# Side-chain changes in an antibody Fv against a Chloroflexota DUF4926 domain-containing protein

Target: MNQKPELFDVVELLSELPEYSLQIGNRGAIVHCHPDGEYEVEFANKDGETVALCSLSSEQFHVVWRAKTKSWVPLPEQVTAVVTYLPERAEREILNFARYLLSQERATSGSVLTPASEV

Starting Fv, numbered sequentially along each chain (H:, heavy; L:, light): VH: QVQLQQSGAELAKPGASVNLSCKASGYSFKSNLIHWVKQRPGQGLEWIGYILTPNDQKSYNQQFKDKATLTADKSSSTAYMQLSRLTYEDSSVYYCARLPGAIEIMFGIKYVWGTGTTVTVSS VL: DVLMTQIPLSLPVSLGDQASISCRSSQNLTHSNGNSMIEWYLQKPGQSPKLLIYKVSNRASGVPDRFSGSGSGTDFTLKISRVEAEDLGVYYCFQRQQTPSTFGSGTKLEIK

Folding the sequences together gives this model.
Amino acid sequence: MNQKPELFDVVELLSELPEYSLQIGNRGAIVHCHPDGEYEVEFANKDGETVALCSLSSEQFHVVWRAKTKSWVPLPEQVTAVVTYLPERAEREILNFARYLLSQERATSGSVLTPASEV
Amino acid sequence: QVQLQQSGAELAKPGASVNLSCKASGYSFKSNLIHWVKQRPGQGLEWIGYILTPNDQKSYNQQFKDKATLTADKSSSTAYMQLSRLTYEDSSVYYCARLPGAIEIMFGIKYVWGTGTTVTVSS
Amino acid sequence: DVLMTQIPLSLPVSLGDQASISCRSSQNLTHSNGNSMIEWYLQKPGQSPKLLIYKVSNRASGVPDRFSGSGSGTDFTLKISRVEAEDLGVYYCFQRQQTPSTFGSGTKLEIK
């Protein structure tokens, strides 16, 4: 989340771009990094065919795969990036659902997790 | 296997225009971002530009901006290049190509070059 | 425009020799994360170019492991560890990092 997007990073869109027929969650790769903090992104459809080339700011996407390390961004970090753009009510709904899933995981695995204090 | 089918050889006079076509063939692959490349007889390769067929986005090498006009037909996934005000220096083989895409980790590496269209400018 | 200078322009070799082709750019083409949009192509007589290497060092599908690419900054190299007869043709480096994309002038690999 806190690292700058870089060349060939795979990114996921956080904004609708109707002029390009692109939706939140569509994925592309950075093909050019401008000095002013804009990024040219090549978006592909589900079949890997290029559908748009867009100049975007870093607020319009989040990195899901890092070219430098050739590794996926951990899923918790990806979730955080998306949730950051939600209003507090939606964030609470997500937290409640996450608590539900954790409860199901404890029941299924039988594992004892270290309890965390809630704020 | 995907192929890019290019239109047949063109013979034209100086000052005329020609229109070259490039169409993807194959059942599971469409070449949406089409690059065009010039190769004079016995010479190297020169990048002309690209066109993205679904939405008509374009980029030109400045040296070709007044020579080449790129267009597309979205319904047939066909890219076109018009060469205008032809001179003898425009006699070349012109390739269309899909070059390696940026998102290789999700889709693998895909590329294909057309077989080329020879344009001969002769009086 | 980024000028790509290839050396040598002609490279006569015997079968089994190692071949090395250099490509130098007029500008730094390596991003701070170490990546560059550099490709190598082979064009055999009467054929379209075929991709050998992309992103400096990655072999395209079906390319034998005797081909390798390396380099960074302004200096990029294609090596063939043991030249075979099927390797005959003209080799081009190609940068797609900056518009306009530009090819090197080509290196003709000739079997002695």

All structures and outcomes here are computational predictions, not experimental measurements.

## 1. H:A102G + H:F107Y

In CDR-H3, H:Ala102 packs against the target's Glu42, and H:Phe107 against its Lys46–Gly48 loop (unprefixed residues belong to the target throughout). Predicted affinity falls sharply. No reliable pose emerges, so neither change can be singled out.

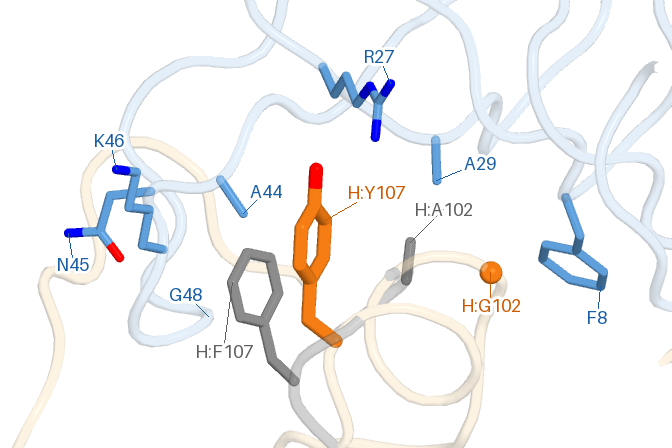
H:A102G and H:F107Y near Ala29 and Lys46, with old side chains gray, new ones orange and target residues blue. Throughout, dashed lines are the polar contacts of just the one model drawn; the discussion ignores those that don't recur across predictions.

## 2. L:N35T + L:M37L

Both CDR-L1 residues rest on Phe8, and L:Met37 also reaches Val31. The calculation strongly disfavors the mutant and cannot place it with confidence. Branched side chains may fit this strand surface poorly.

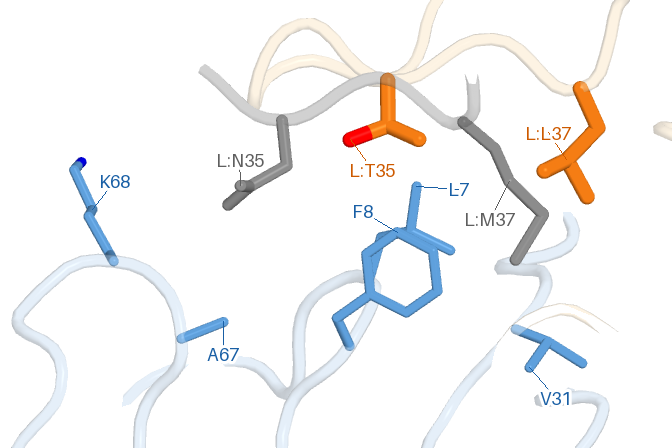
L:N35T and L:M37L beside Leu7, Phe8 and Val31.

## 3. H:F29G + H:P54T

H:Phe29 in CDR-H1 grazes Glu49, while H:Pro54 in CDR-H2 has no persistent target contact. Predicted affinity rises, and this mutant becomes the template.

H:Gly29 still grazes Glu49, and H:Thr54 brushes Val51. H:Ile103 gains Arg27, while H:Ile105 loses Val10 and both it and H:Met106 lose Trp72. These contacts do not explain the gain; greater loop freedom is one possibility.

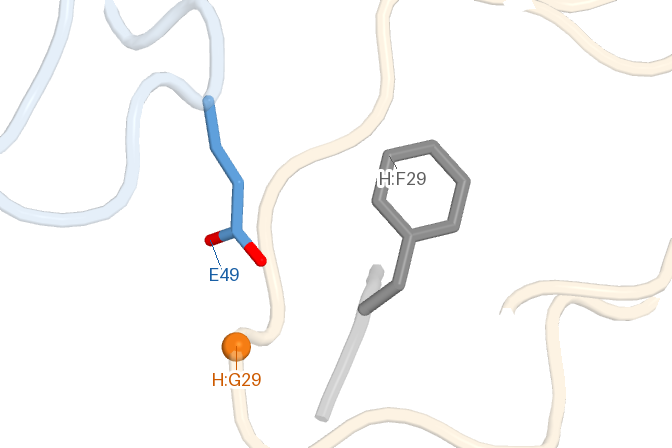
H:F29G near Glu49, with the old binder laid onto the new pose.

## 4. H:G29Y + H:N55S

H:Gly29 lies at the edge of Glu49, and H:Asn55 in CDR-H2 hydrogen-bonds to the Val51 backbone. The predicted effect is strongly negative, with no dependable pose. Serine may be too short for that bond, or tyrosine may crowd CDR-H1.

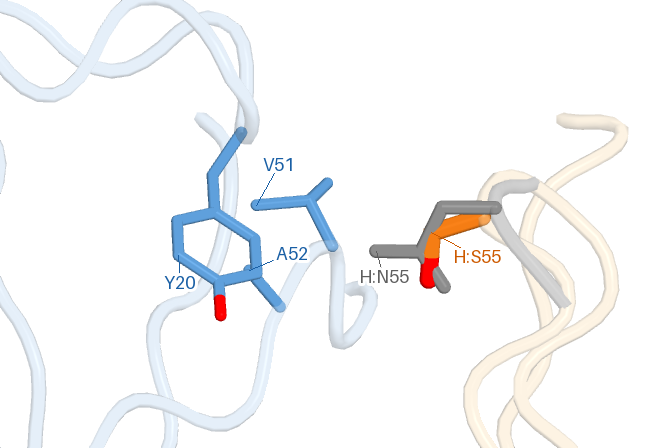
H:N55S near Val51 and Ala52, with the mutant laid onto the template's pose.

## 5. H:L52E + L:S36M

H:Leu52 in CDR-H2 covers Thr50, Val51 and Ala52; L:Ser36 in CDR-L1 skims Leu7 and Phe8. The mutant is expected to be a much weaker binder, and its placement is uncertain. Burying a charge against a largely nonpolar stretch is a plausible cost.

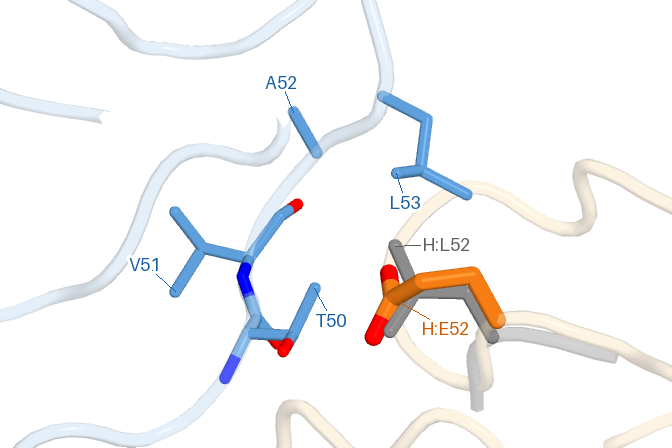
H:L52E against Thr50–Leu53, with the mutant laid onto the template's pose.

## 6. H:L52V + H:A102L

These changes shorten the leucine over Thr50–Ala52 and enlarge the alanine against Glu42. Predicted affinity drops steeply, leaving no trustworthy pose. Both sites remain nonpolar, which suggests that size or shape matters at one or both.

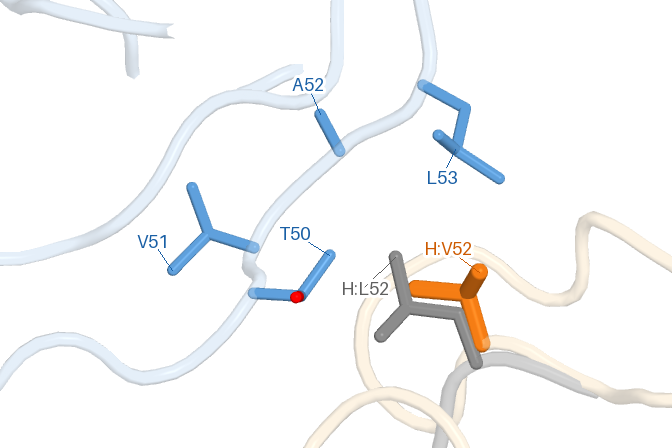
H:L52V beside Thr50–Leu53.

## 7. H:Y50L + L:N35A

H:Tyr50 in CDR-H2 packs against Leu53, and L:Asn35 against Phe8. The modelled interaction gets weaker.

L:Ala35 retains Phe8, but H:Leu50 scarcely reaches Leu53. The H:Asn55 bond to Val51 and the H:Gln57 contact with Tyr20 disappear, although H:Ile105 regains Val10 and Trp72. Losing the aromatic ring may loosen CDR-H2.

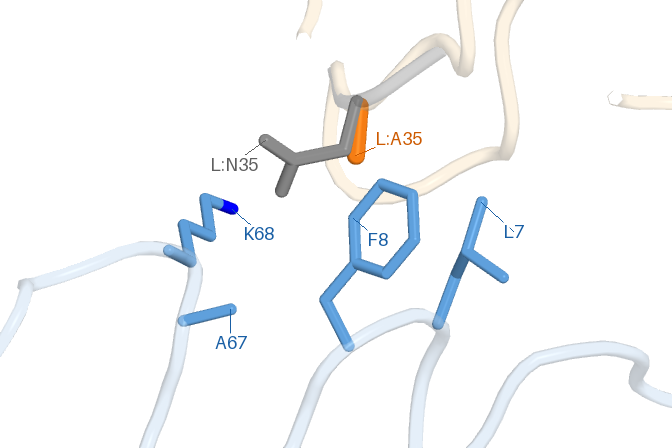
L:N35A beside Leu7 and Phe8.

## 8. H:G29T + H:Y50Q

H:Gly29 borders Glu49, and H:Tyr50 lies on Leu53. This mutant is heavily disfavored by the calculation, which settles on no pose. Polar glutamine probably covers a leucine poorly, though the threonine may also contribute.

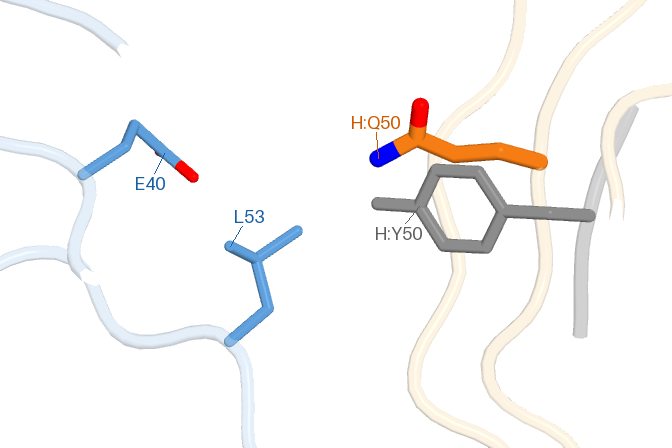
H:Y50Q near Glu40 and Leu53.

## 9. H:Y50W + L:M37L

H:Tyr50 meets Leu53, while L:Met37 spans Phe8 and Val31. Predicted affinity falls.

H:Trp50 keeps Leu53, whereas L:Leu37 holds Phe8 but loses Val31. Methionine's longer, flexible chain may be needed to reach both, consistent with mutant 2, although neither mutant isolates it.

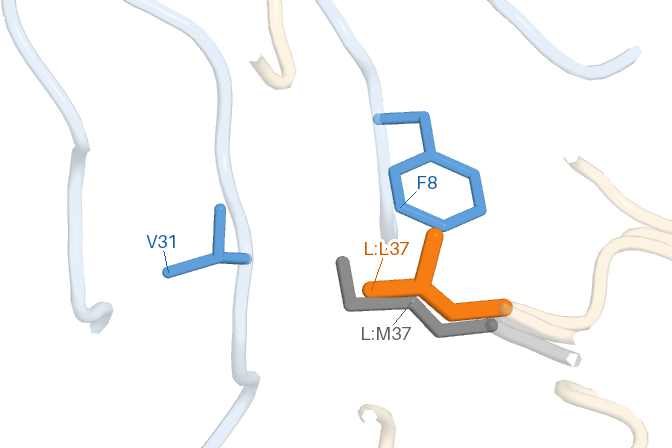
L:M37L with Phe8 and Val31.

## 10. H:A102G + H:I103L

H:Ala102 touches Glu42, and its CDR-H3 neighbor H:Ile103 lies across Val10 and Arg27–Ala29. The modelled interaction becomes far weaker.

H:Gly102 makes a backbone hydrogen bond to Glu42. H:Leu103 keeps only Ala29 and adds Ala44, while contacts with Thr50, Val51 and Tyr20 lapse elsewhere. Altered branching may spoil the fit, and glycine, shared with mutant 1, may loosen the loop.

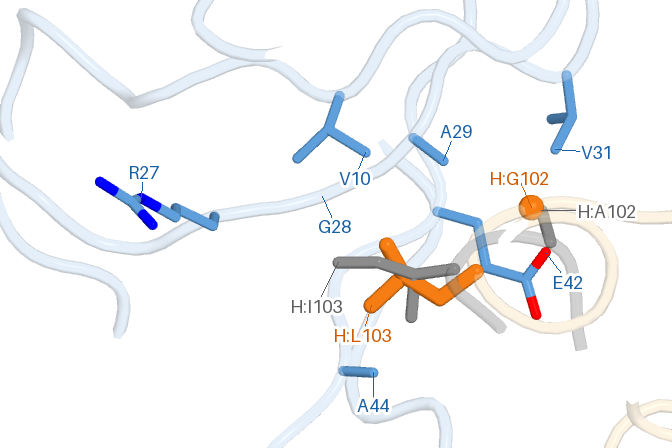
H:A102G and H:I103L near Val10, Arg27–Ala29, Glu42 and Ala44.

## 11. H:N55I + H:I103Q

H:Asn55 bonds to the Val51 backbone, and H:Ile103 covers Val10 and Arg27–Ala29. A large fall in affinity is predicted.

H:Ile55, lacking a polar side chain, merely brushes Val51. H:Gln103 leaves the strands to hydrogen-bond with Thr50 and the Gly48 backbone. These bonds apparently do not repay the lost interactions.

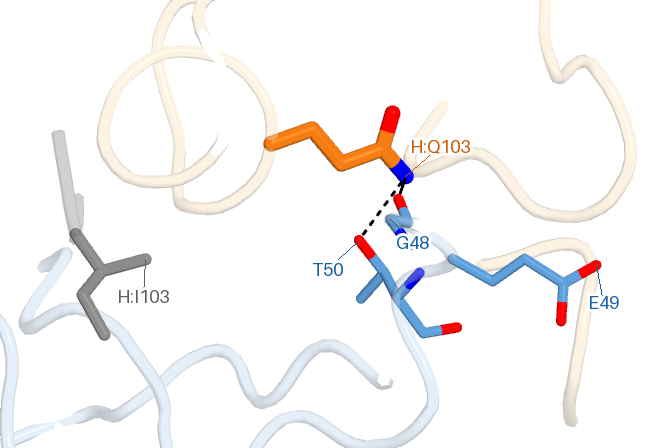
H:I103Q near Gly48–Thr50, with the old binder laid onto the new pose.

## 12. H:L33S + H:I105D

H:Leu33 in CDR-H1 contacts Thr50 and Leu53; H:Ile105 in CDR-H3 leans on Trp65. The calculation disfavors the pair by a wide margin and finds no convincing pose. Both changes remove hydrophobic surface, a likely cause.

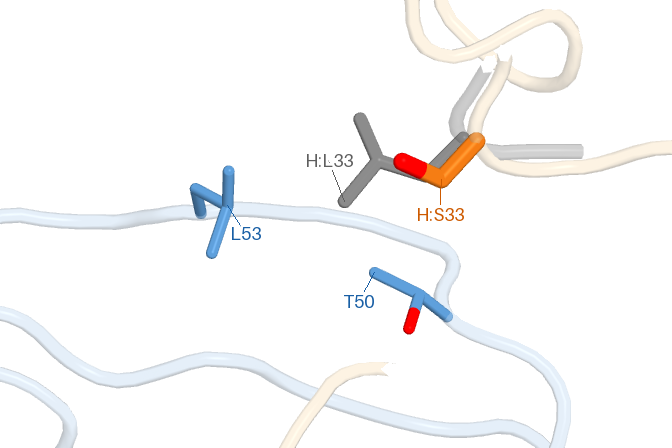
H:L33S near Thr50 and Leu53.

## 13. H:S31N + H:F107A

H:Ser31 in CDR-H1 hydrogen-bonds to the Thr50 backbone, and H:Phe107 lies along Lys46–Gly48. The predicted effect is large and negative.

H:Asn31 packs on Val51 instead, and H:Ala107 has no lasting contact. H:Asn55 loses its Val51 bond, while H:Glu104 gains a salt bridge to Lys70. Alanine seems too small to reach the target loop.

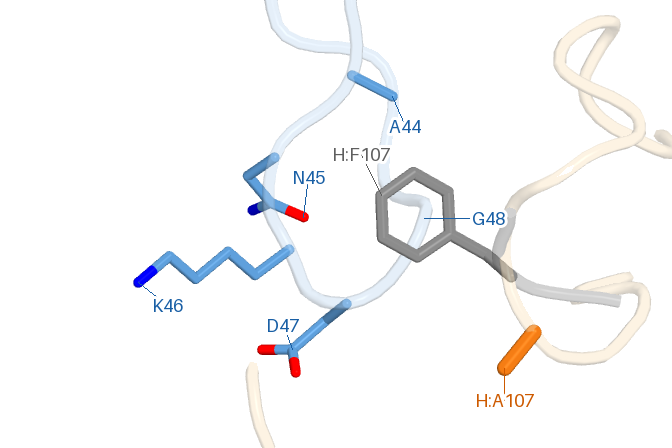
H:F107A beside Ala44–Gly48.

## 14. H:Y27M + L:S36R

H:Tyr27 in CDR-H1 only skirts Glu49, as L:Ser36 does Leu7 and Phe8. A much weaker binder is expected.

H:Met27 loses steady contact, and L:Arg36 just touches Phe8. H:Ile103 gives up Val10 and Arg27, and L:Met37 loses Val31. These peripheral positions may act indirectly, by shaping their loops.

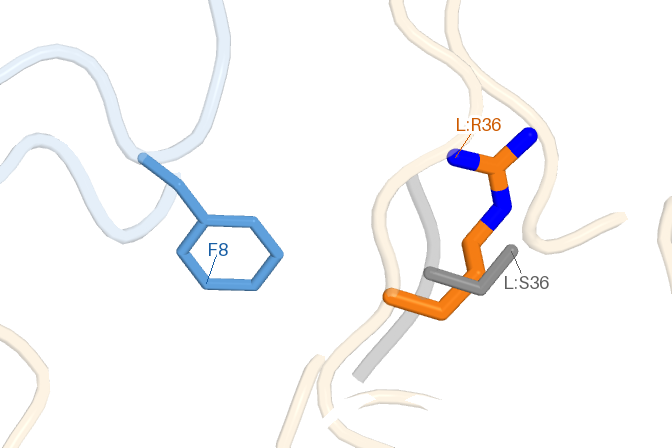
L:S36R near Phe8.

## 15. H:F107Y + L:H31D

H:Phe107 rests on Lys46–Gly48, and L:His31 in CDR-L1 on Glu6, Leu7 and Cys33. The modelled interaction gets stronger, and both changes enter the template.

The pose shifts. H:Tyr107 packs on Asn45 and Lys46 and hydrogen-bonds to the Asn45 backbone, while L:Asp31 only grazes Leu7 and Cys33. H:Lys30 gains a salt bridge to Glu49 and H:Thr54 a bond to the Thr50 backbone, as H:Leu52 and H:Asn55 release Val51. The new polar contacts may explain the gain. Tyrosine also appeared in disfavored mutant 1, so its value probably depends on the accompanying changes.

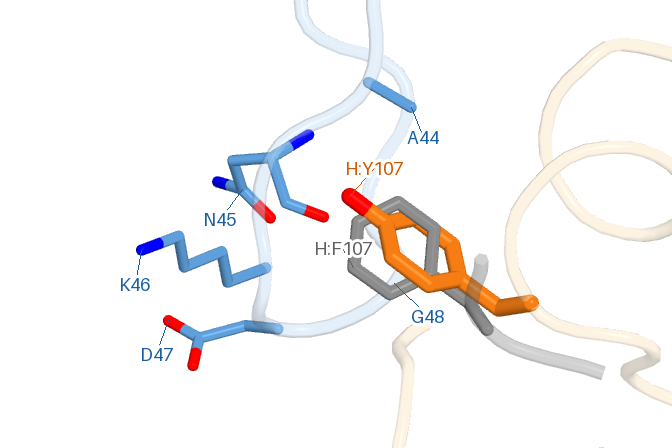
H:F107Y beside Ala44–Gly48.

## 16. H:Y50W + L:N35H

H:Tyr50 still packs on Leu53, while L:Asn35 now hydrogen-bonds to Glu6 and touches Leu7. Predicted affinity falls greatly, and no pose is credible. Histidine may disturb the Glu6 bond; tryptophan, as in mutant 9, may be too bulky.

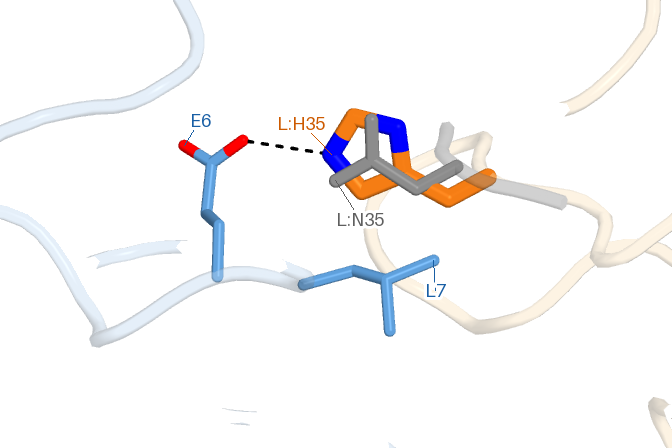
L:N35H near Glu6 and Leu7.

## What the predictions favor

The best design is mutant 15, carrying H:F29G + H:P54T + H:F107Y + L:H31D. It is predicted to bind more strongly than the starting Fv, with moderate confidence in its interface.

Final sequence: VH: QVQLQQSGAELAKPGASVNLSCKASGYSGKSNLIHWVKQRPGQGLEWIGYILTTNDQKSYNQQFKDKATLTADKSSSTAYMQLSRLTYEDSSVYYCARLPGAIEIMYGIKYVWGTGTTVTVSS VL: DVLMTQIPLSLPVSLGDQASISCRSSQNLTDSNGNSMIEWYLQKPGQSPKLLIYKVSNRASGVPDRFSGSGSGTDFTLKISRVEAEDLGVYYCFQRQQTPSTFGSGTKLEIK

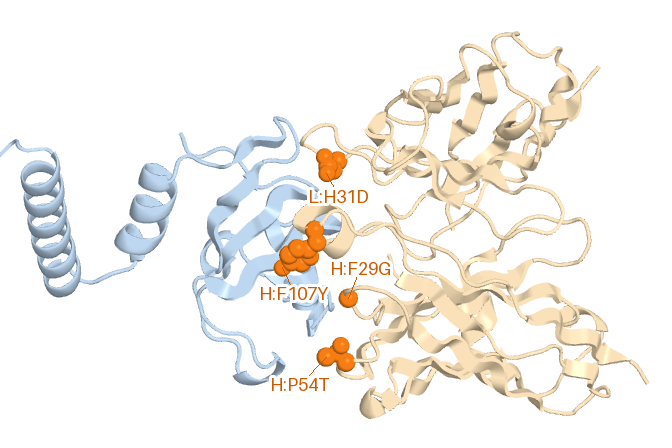
The final complex, with target pale blue, binder pale orange and side chains that differ from the start as orange spheres.

Because every change was paired, preferences at single positions remain inferences. On the target's strands, the predictions favor well-fitted nonpolar side chains: H:Leu33 and H:Tyr50 on Leu53, H:Leu52 on Thr50 and Ala52, a small H:Ala102 at Ala29 and Glu42, H:Ile105 on Phe8 and Trp65, H:Met106 on Val10, and L:Met37 across Leu7, Phe8 and Val31.

Acidic residues and exposed backbone take polar partners in the final model. H:Lys30 pairs with Glu49 and H:Arg98 with Glu42, while L:Asn35 bonds to Glu6. H:Thr54 and H:Tyr107 bond to the backbone of Thr50 and Asn45, and H:Ile103 now packs against Gly48 and Glu49 in the same loop.

The calculations argue against making the hydrophobic contacts polar or charged, resizing H:Tyr50, H:Leu52 or H:Ala102, replacing H:Ile103, L:Asn35 or L:Met37, enlarging L:Ser36, and removing the ring at H:107.